# Binder contacts around a tryptophan on Arp2/3 subunit 3

A tryptophan, set among phenylalanines and basic residues, marks this site on actin-related protein 2/3 complex subunit 3. Every structure and binding effect described here is computed, not measured.

Target sequence: MPAYHSAFNSLQVKKIGSMAILPVKTKKGMAALKEDGDDIIDEALALFRANVFFRNFEIQGDADRVLIYLILFISECLNKINKNTSYNDGQKILGALGLENNFVVPGDAGFPLAALYSTPANRNEADTLRQYIGQLRQELVNRLIPILYPTQSMPSKWWMSFQKRKFMNKSF

Starting minibinder, 63 residues: NSFYISKEEAKSILNMVIDHIKGGPPEDDIKFFKKLVKDIKKDAGGKDKEIDEMLEEADELLQ

The two are predicted to dock like this:
């Protein structure tokens, strides 16, 4: 069964470390503004539960590398909480995760799936990529929280059921 | 105590399950899908014609 690939693989944008620097819906960071429709973060949230079962993923473009990163990050978010984590605690835990600045990126020791990514060409590109990924992490968490807590109580079982799945047998 | 599942979320999950089953998934994934289909049937079964058709298709494929 083929995995679900990014619709943004055909978009011609700057790339760093083989990751596409894709526009996003909000104006709150370094990425260009996406005026209409879904962005890569919406796509990752929509595809997570379908893609998380795949142990292998054949990359078809640079946007797939962003999608892979975000799916792994969604798994990291789910693994920071459990079925008993209240809305208030979930907001604190996931908010802190989204604001963390010492996450690994392509080129860092310990980055999962390093073989699928290129190392940024220089320090300036590495810094730019880190800023981009930092924006993606924060914006993803902000969108994920209401999805996980639709009644502002306990997290949705329709997401927590996927907590133990490991996309490509990797985790952060 | 269980969260209500919307018609849209149920259809999305069931479509994903059906696509995966048709691809010949490993036994551990089949066990996961069986449990997921059972849970959706409990919460959403009999409430929407398209959902019921997808549940029947999933059950047939999981046999």
């Amino acid at each position: 069964m083929p995995a679900y690939h990014s619709a943004f693989n055909s978009l011609q944008v700057k790339k760093i470390g083989s990751m596409a620097i894709l526009p996003v819906k909000t104006k709150k960071g370094m990425a260009a503004l996406k005026e209409d429709g879904d962005d890569i973060i919406d796509e990752a949230l929509a595809l997570f539960r379908a893609n998380v079962f795949f142990r292998n993923f054949e990359i078809q473009g640079d946007a797939d590398r962003v999608l892979i990163y975000l799916i792994l990050f969604i798994s990291e978010c789910l693994n920071k909480i459990n079925k008993n984590t209240s809305y208030n605690d979930g907001q604190k835990i996931l908010g802190a995760l989204g604001l963390e600045n010492n996450f690994v990126v392509p080129g860092d020791a310990g980055f999962p799936l390093a073989a699928l990514y290129s190392t940024p060409a220089n320090r300036n590109e590495a810094d730019t990529l880190r800023q981009y990924i930092g924006q993606l992490r924060q914006e993803l968490v902000n969108r994920l929280i209401p999805i996980l807590y639709p009644t502002q109580s306990m997290p949705s079982k329709w997401w927590m059921s996927f907590q133990k799945r490991k996309f490509m047998n990797k985790s952060f | 105590n269980s969260f209500y599942i919307s018609k849209e979320e149920a259809k999305s999950i069931l479509n994903m399950v059906i696509d995966h089953i048709k691809g010949g998934p490993p036994e551990d994934d089949i066990k996961f899908f069986k449990k997921l289909v059972k849970d959706i049937k409990k919460d959403a079964g009999g409430k929407d014609k398209e959902i019921d058709e997808m549940l029947e298709e999933a059950d047939e494929l999981l046999q």

That tryptophan, target W158, meets binder I5 in the N-terminal loop, I13 in helix 1, and L36, D39, I40 and D43 in helix 2. Binder M16, H20, F32 and F33 gather around target F53, while the binder's acidic side chains pair with target R49, R55, K157 and R165.

## The aromatic patch and its rim

Trial 1, I13E/F32W, makes the modelled interaction much weaker. Binder I13 lies against target R49 and W158, and binder F32 against target F53, S161, F162 and R165. The variant cannot be placed reliably, so a buried charge and an oversized ring are only possible causes.

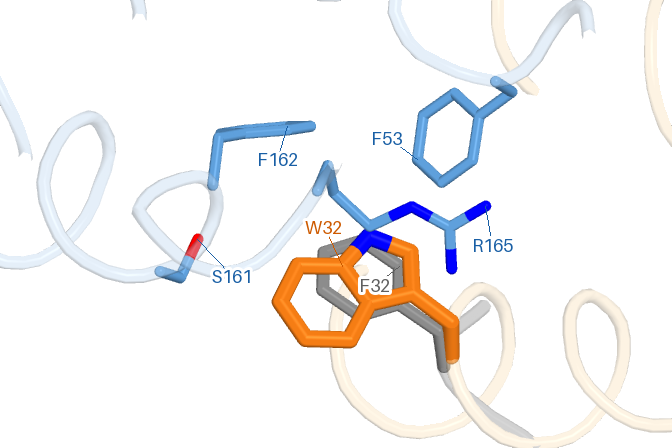
Binder F32W, with the old side chain gray, the new one orange, and target F53, S161, F162 and R165 blue. These views use one predicted model apiece and draw its polar contacts as dashes; the text follows the consensus of the predictions, so the two can differ.

Trial 2, F3L/F33I, is predicted to bind much worse. Binder L3 loses the backbone hydrogen bond that F3 makes to target W158, while binder I33 still touches target F53. A looser loop or the loss of aromatic pairing could be responsible.

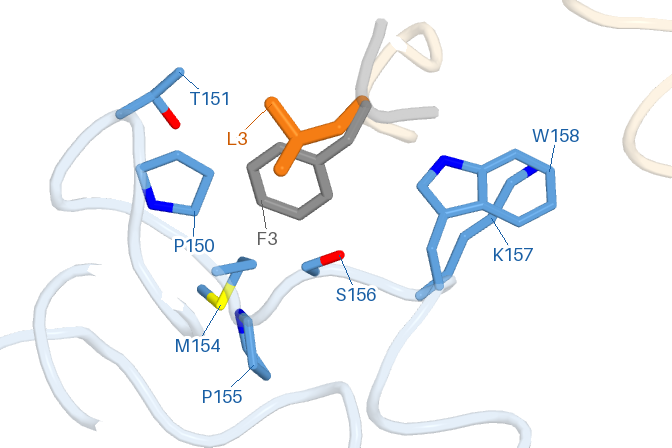
Binder F3L beside target K157, W158 and the preceding loop.

With D19W/G23L in trial 3, the modelled interaction weakens sharply. In helix 1, binder D19 hydrogen-bonds to target Y4, which the tryptophan merely grazes. Binder L23 adds packing against target P2 and F54, apparently without compensating.

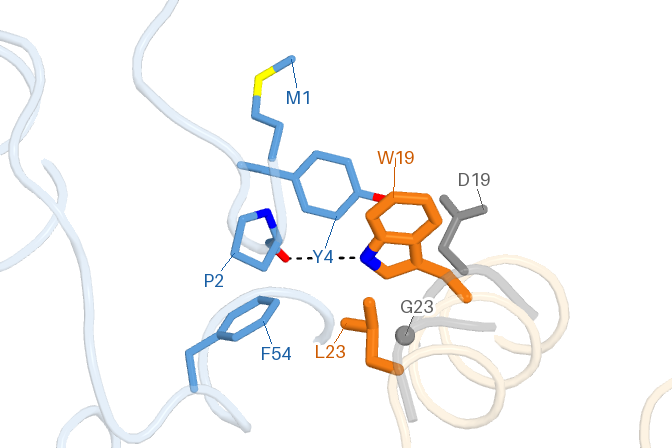
Binder D19W/G23L with target M1, P2, Y4 and F54.

Trial 4 tests E9I/P26W, and predicted binding is far worse. Isoleucine cannot keep the salt bridge from binder E9 to target R49, and binder M16 also loses that arginine. Binder loop position 26 hardly reaches target R55 with either side chain, so the missing charge pair is the likelier cause.

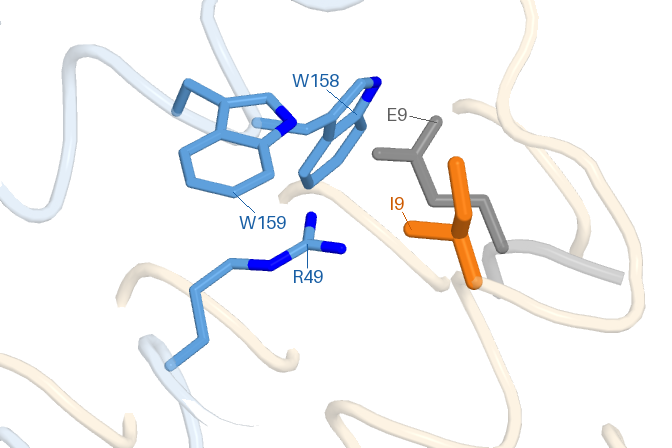
Binder E9I near target R49, W158 and W159.

H20N/G23N, in trial 5, weakens the modelled interaction. Binder H20 both hydrogen-bonds to the backbone of target A50 and rests on target F53 and F54. The smaller, ringless asparagine keeps neither role, which plausibly outweighs the new contact between binder N23 and target M1.

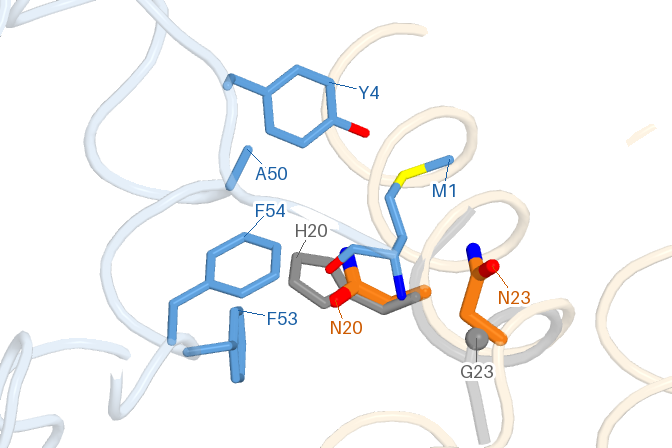
Binder H20N/G23N with target M1, A50, F53 and F54.

Trial 6, I13L/D29S, is predicted to bind better and becomes the working design. Binder L13 keeps target R49 and W158 and also reaches F162, suggesting that leucine's shape suits this hollow. Binder S29 trades salt bridges to target R55 and R165 for contact with F53. The effects of the edits are not separated.

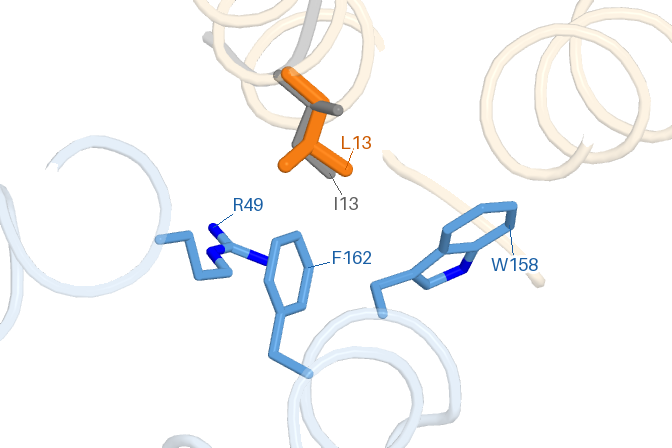
Binder I13L among target R49, W158 and F162.

## The N-terminal loop and the helix faces

In trial 7, S2P/D28E strengthens the modelled interaction, and both edits carry forward. Binder S2 has no steady partner, whereas the proline touches target M154 and forms a backbone hydrogen bond with target K157. Binder N1 and Y4 also engage target T151 and P150, respectively. In helix 2, the longer E28 reaches target R55 for a salt bridge. Either region could supply the gain.

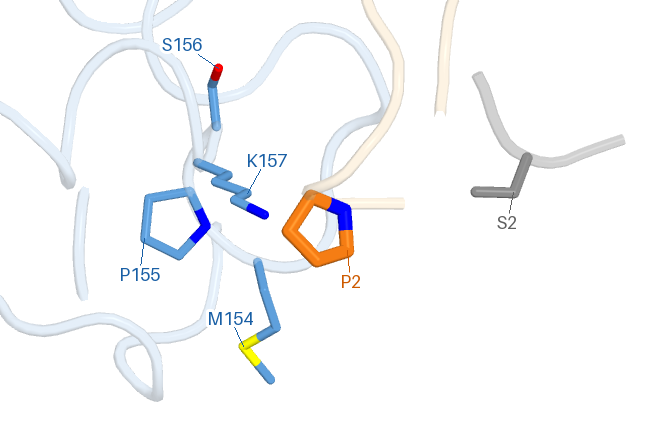
Binder S2P beside target M154 and K157, with the old binder laid onto the new pose.

Trial 8, I5M/G23Y, is predicted to bind worse than the working design. Binder M5 stays on target W158, and binder Y23 adds packing against target M1 and P2. These contacts do not explain the decline.

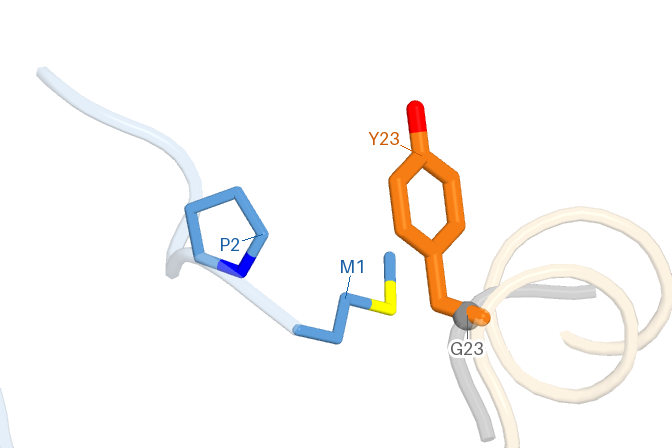
Binder G23Y next to target M1 and P2.

E9R/F32N in trial 9 leaves the modelled interaction far weaker, with no dependable bound arrangement. The edits put a positive charge where the binder faces target R49 and remove the ring that lies on target F53 and F162. Repulsion and lost hydrophobic packing are both plausible.

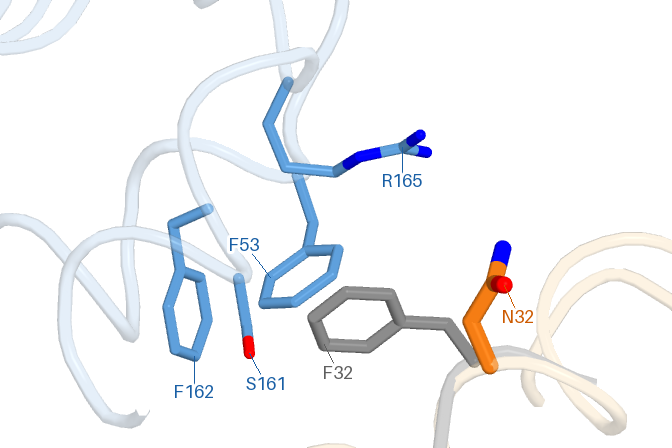
Binder F32N near target F53, S161, F162 and R165, with the variant laid onto the earlier design's pose.

Trial 10, G23Q/D43E, leaves predicted binding about the same, and neither edit is kept. Binder Q23 gains contact with target M1, and binder E43 rests on target W158 as the aspartate does. Touching the target's N-terminus seems to offer little.

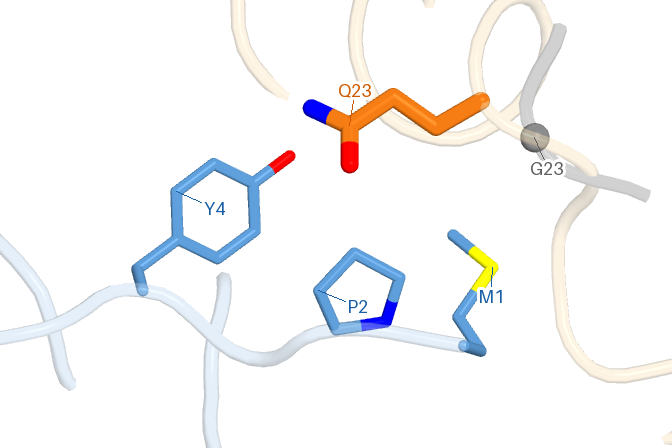
Binder G23Q with target M1, P2 and Y4.

With F3S/S29D in trial 11, the modelled interaction gets stronger, and this becomes the working design. Binder S3 gives up packing on target K157 but keeps the backbone bond to W158, which needs no aromatic ring. Binder D29 restores the salt bridges to target R55 and R165, and binder D43 pairs with target K157 again. Better charge matching is a reasonable explanation, though neither edit is tested alone.

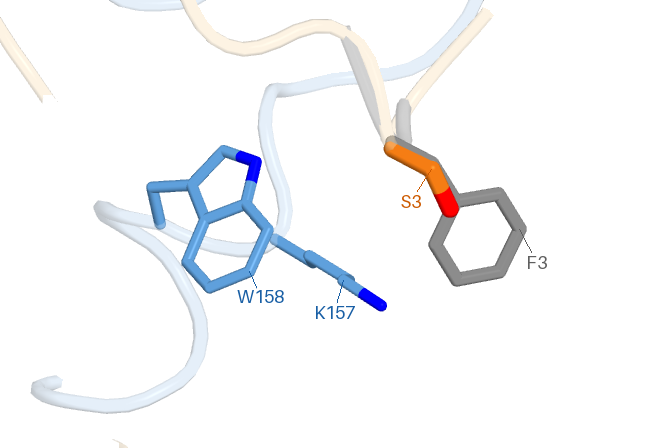
Binder F3S beside target K157 and W158.

Trial 12, I5Q/F32V, is predicted to bind much worse and yields no trustworthy pose. Glutamine makes a hydrophobic neighbour of target W158 polar, while valine is probably too short to span target F53 and F162 as binder F32 does.

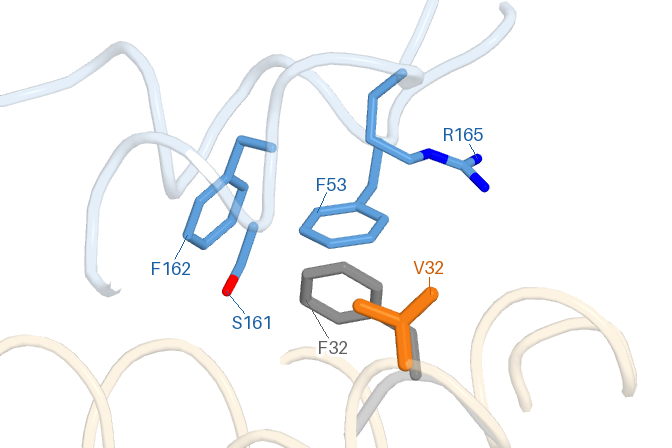
Binder F32V with target F53, S161, F162 and R165.

## The flanks of target W158

N1T/I5M, in trial 13, makes the modelled interaction weaker. Binder T1 lacks the backbone bonds that N1 makes to target T151 and S153, and binder P2 and S3 lose theirs to target K157 and W158. Binder M5 still touches the tryptophan, but either edit might be shifting the loop.

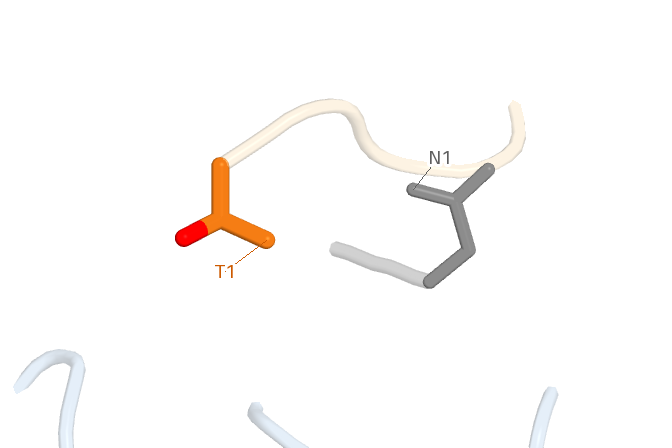
Binder N1T, with the old binder laid onto the new pose and no target residue close enough to draw.

In trial 14, P2S/D43E leaves predicted binding essentially unchanged and is not adopted. Binder S2 keeps the backbone bond to target K157, so that bond does not require proline. Binder E43 loses the salt bridge to the same lysine, but binder D39 takes it up, perhaps offsetting the loss.

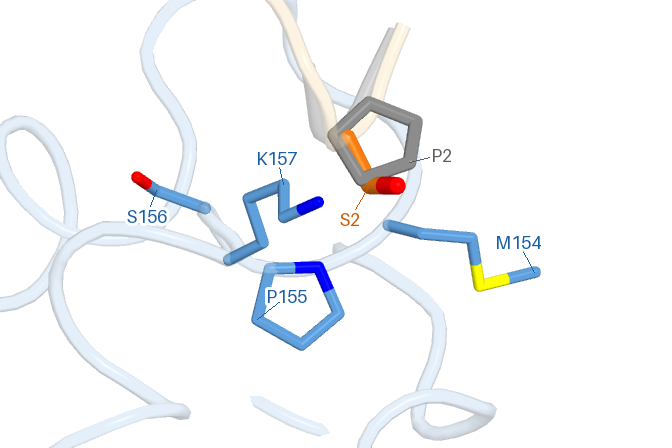
Binder P2S alongside target M154, P155, S156 and K157.

Trial 15, E28F/D43P, is predicted to bind worse. The edits remove salt bridges to target R55 and K157, and binder D29 also loses its pairing with R55. Binder P43 still touches target W158, although proline may additionally strain helix 2.

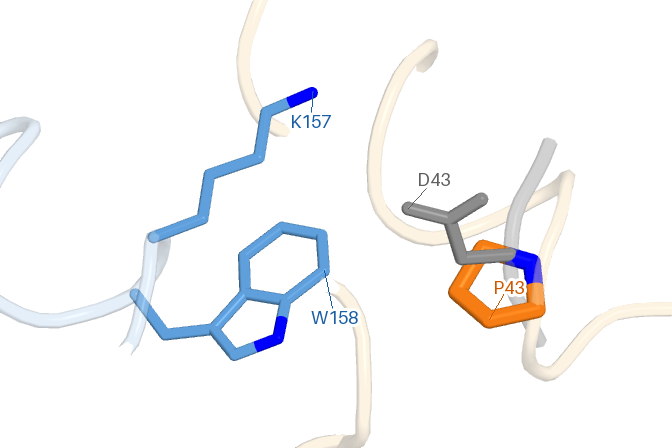
Binder D43P near target K157 and W158.

Y4W/I5V weakens the modelled interaction in trial 16. Binder Y4 lies on target P150 and T151 and makes a backbone bond to W158, whereas binder W4 only brushes W158. Binder V5 keeps its packing, but binder N1 and P2 lose their backbone bonds. The larger ring or the shorter valine may unseat the loop.

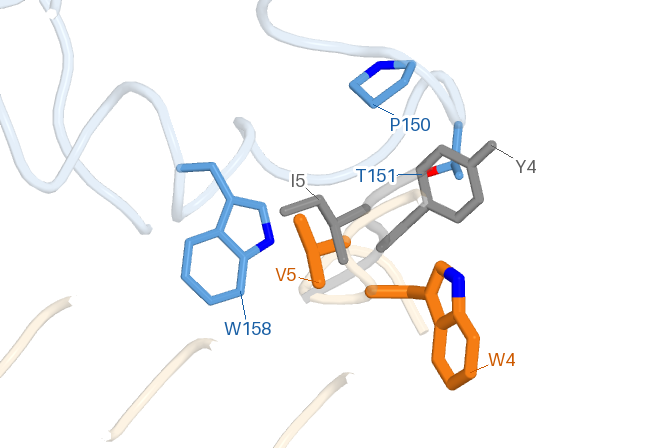
Binder Y4W/I5V with target P150, T151 and W158.

Trial 17, I30V/D43E, is predicted to bind about as well as the working design, which stays. Binder position 30 has no lasting target contact with either residue. Binder E43 remains on target W158, and binder D39 again takes over the salt bridge to target K157.

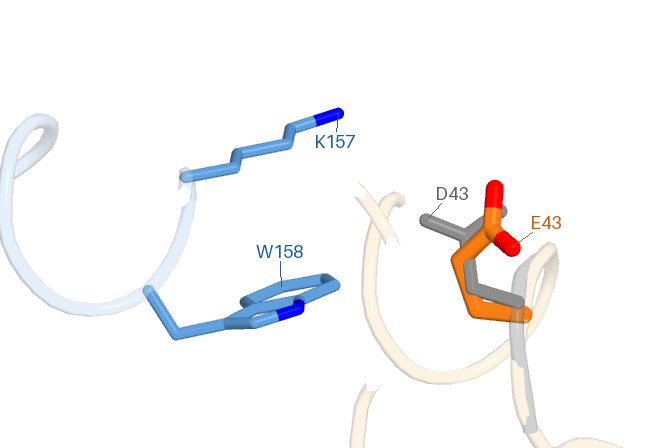
Binder D43E beside target K157 and W158.

With E9Y/D19V in trial 18, the modelled interaction gets much weaker. Binder Y9 hydrogen-bonds to target R49 and W159 and lies against W158, but cannot form the glutamate's salt bridge. Binder V19 loses the hydrogen bond to target Y4, and binder M16 slips off target R49. The added contacts seem a poor substitute for the original polar pairings.

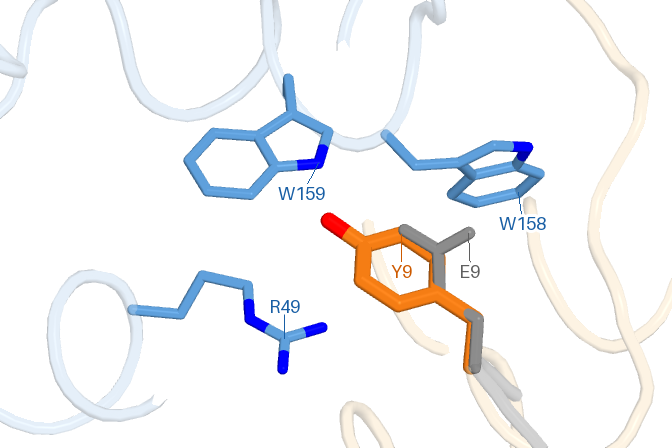
Binder E9Y among target R49, W158 and W159.

## The whole interface

The best design overall comes from trial 11 and differs from the start by S2P/F3S/I13L/D28E, with position 29 back at aspartate. It is predicted to bind far better than the start, and its interface is modelled with confidence.

Final sequence: NPSYISKEEAKSLLNMVIDHIKGGPPEEDIKFFKKLVKDIKKDAGGKDKEIDEMLEEADELLQ

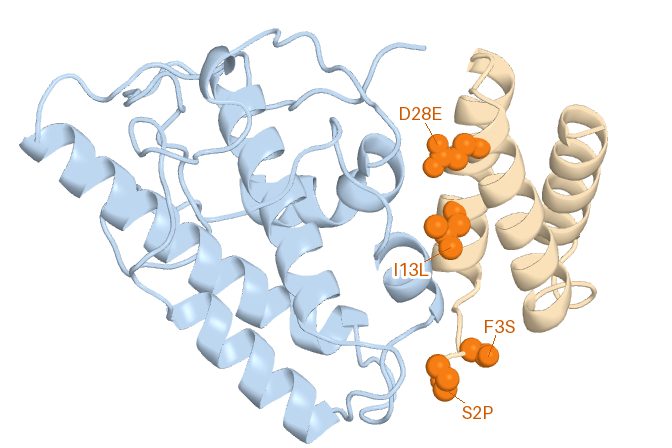
The final complex, with the target pale blue, the binder pale orange, and side chains that differ from the start as orange spheres.

Because the edits come in pairs, preferences at single positions are inferences. The predictions favor a hydrophobic core over target W158, F53 and F162, built from binder I5, L13, F32 and F33 together with the unvaried M16, L36 and I40. Around it, they favor acids facing the target's basic residues: binder E9 for R49, E28 and D29 for R55, D29 also for R165, and D39 or D43 for K157. Binder D19 and H20 supply hydrogen bonds from helix 1. The binder's N-terminal loop holds largely through its backbone, with N1 and Y4 favored, proline or serine accepted at position 2, and serine sufficient at 3.

The predictions argue against replacing binder F32, putting polar residues at 5 or 13, removing the acids at 9 and 19, or disturbing the loop's backbone bonds. Larger side chains at binder position 23 add contact without any predicted benefit in the pairs tried.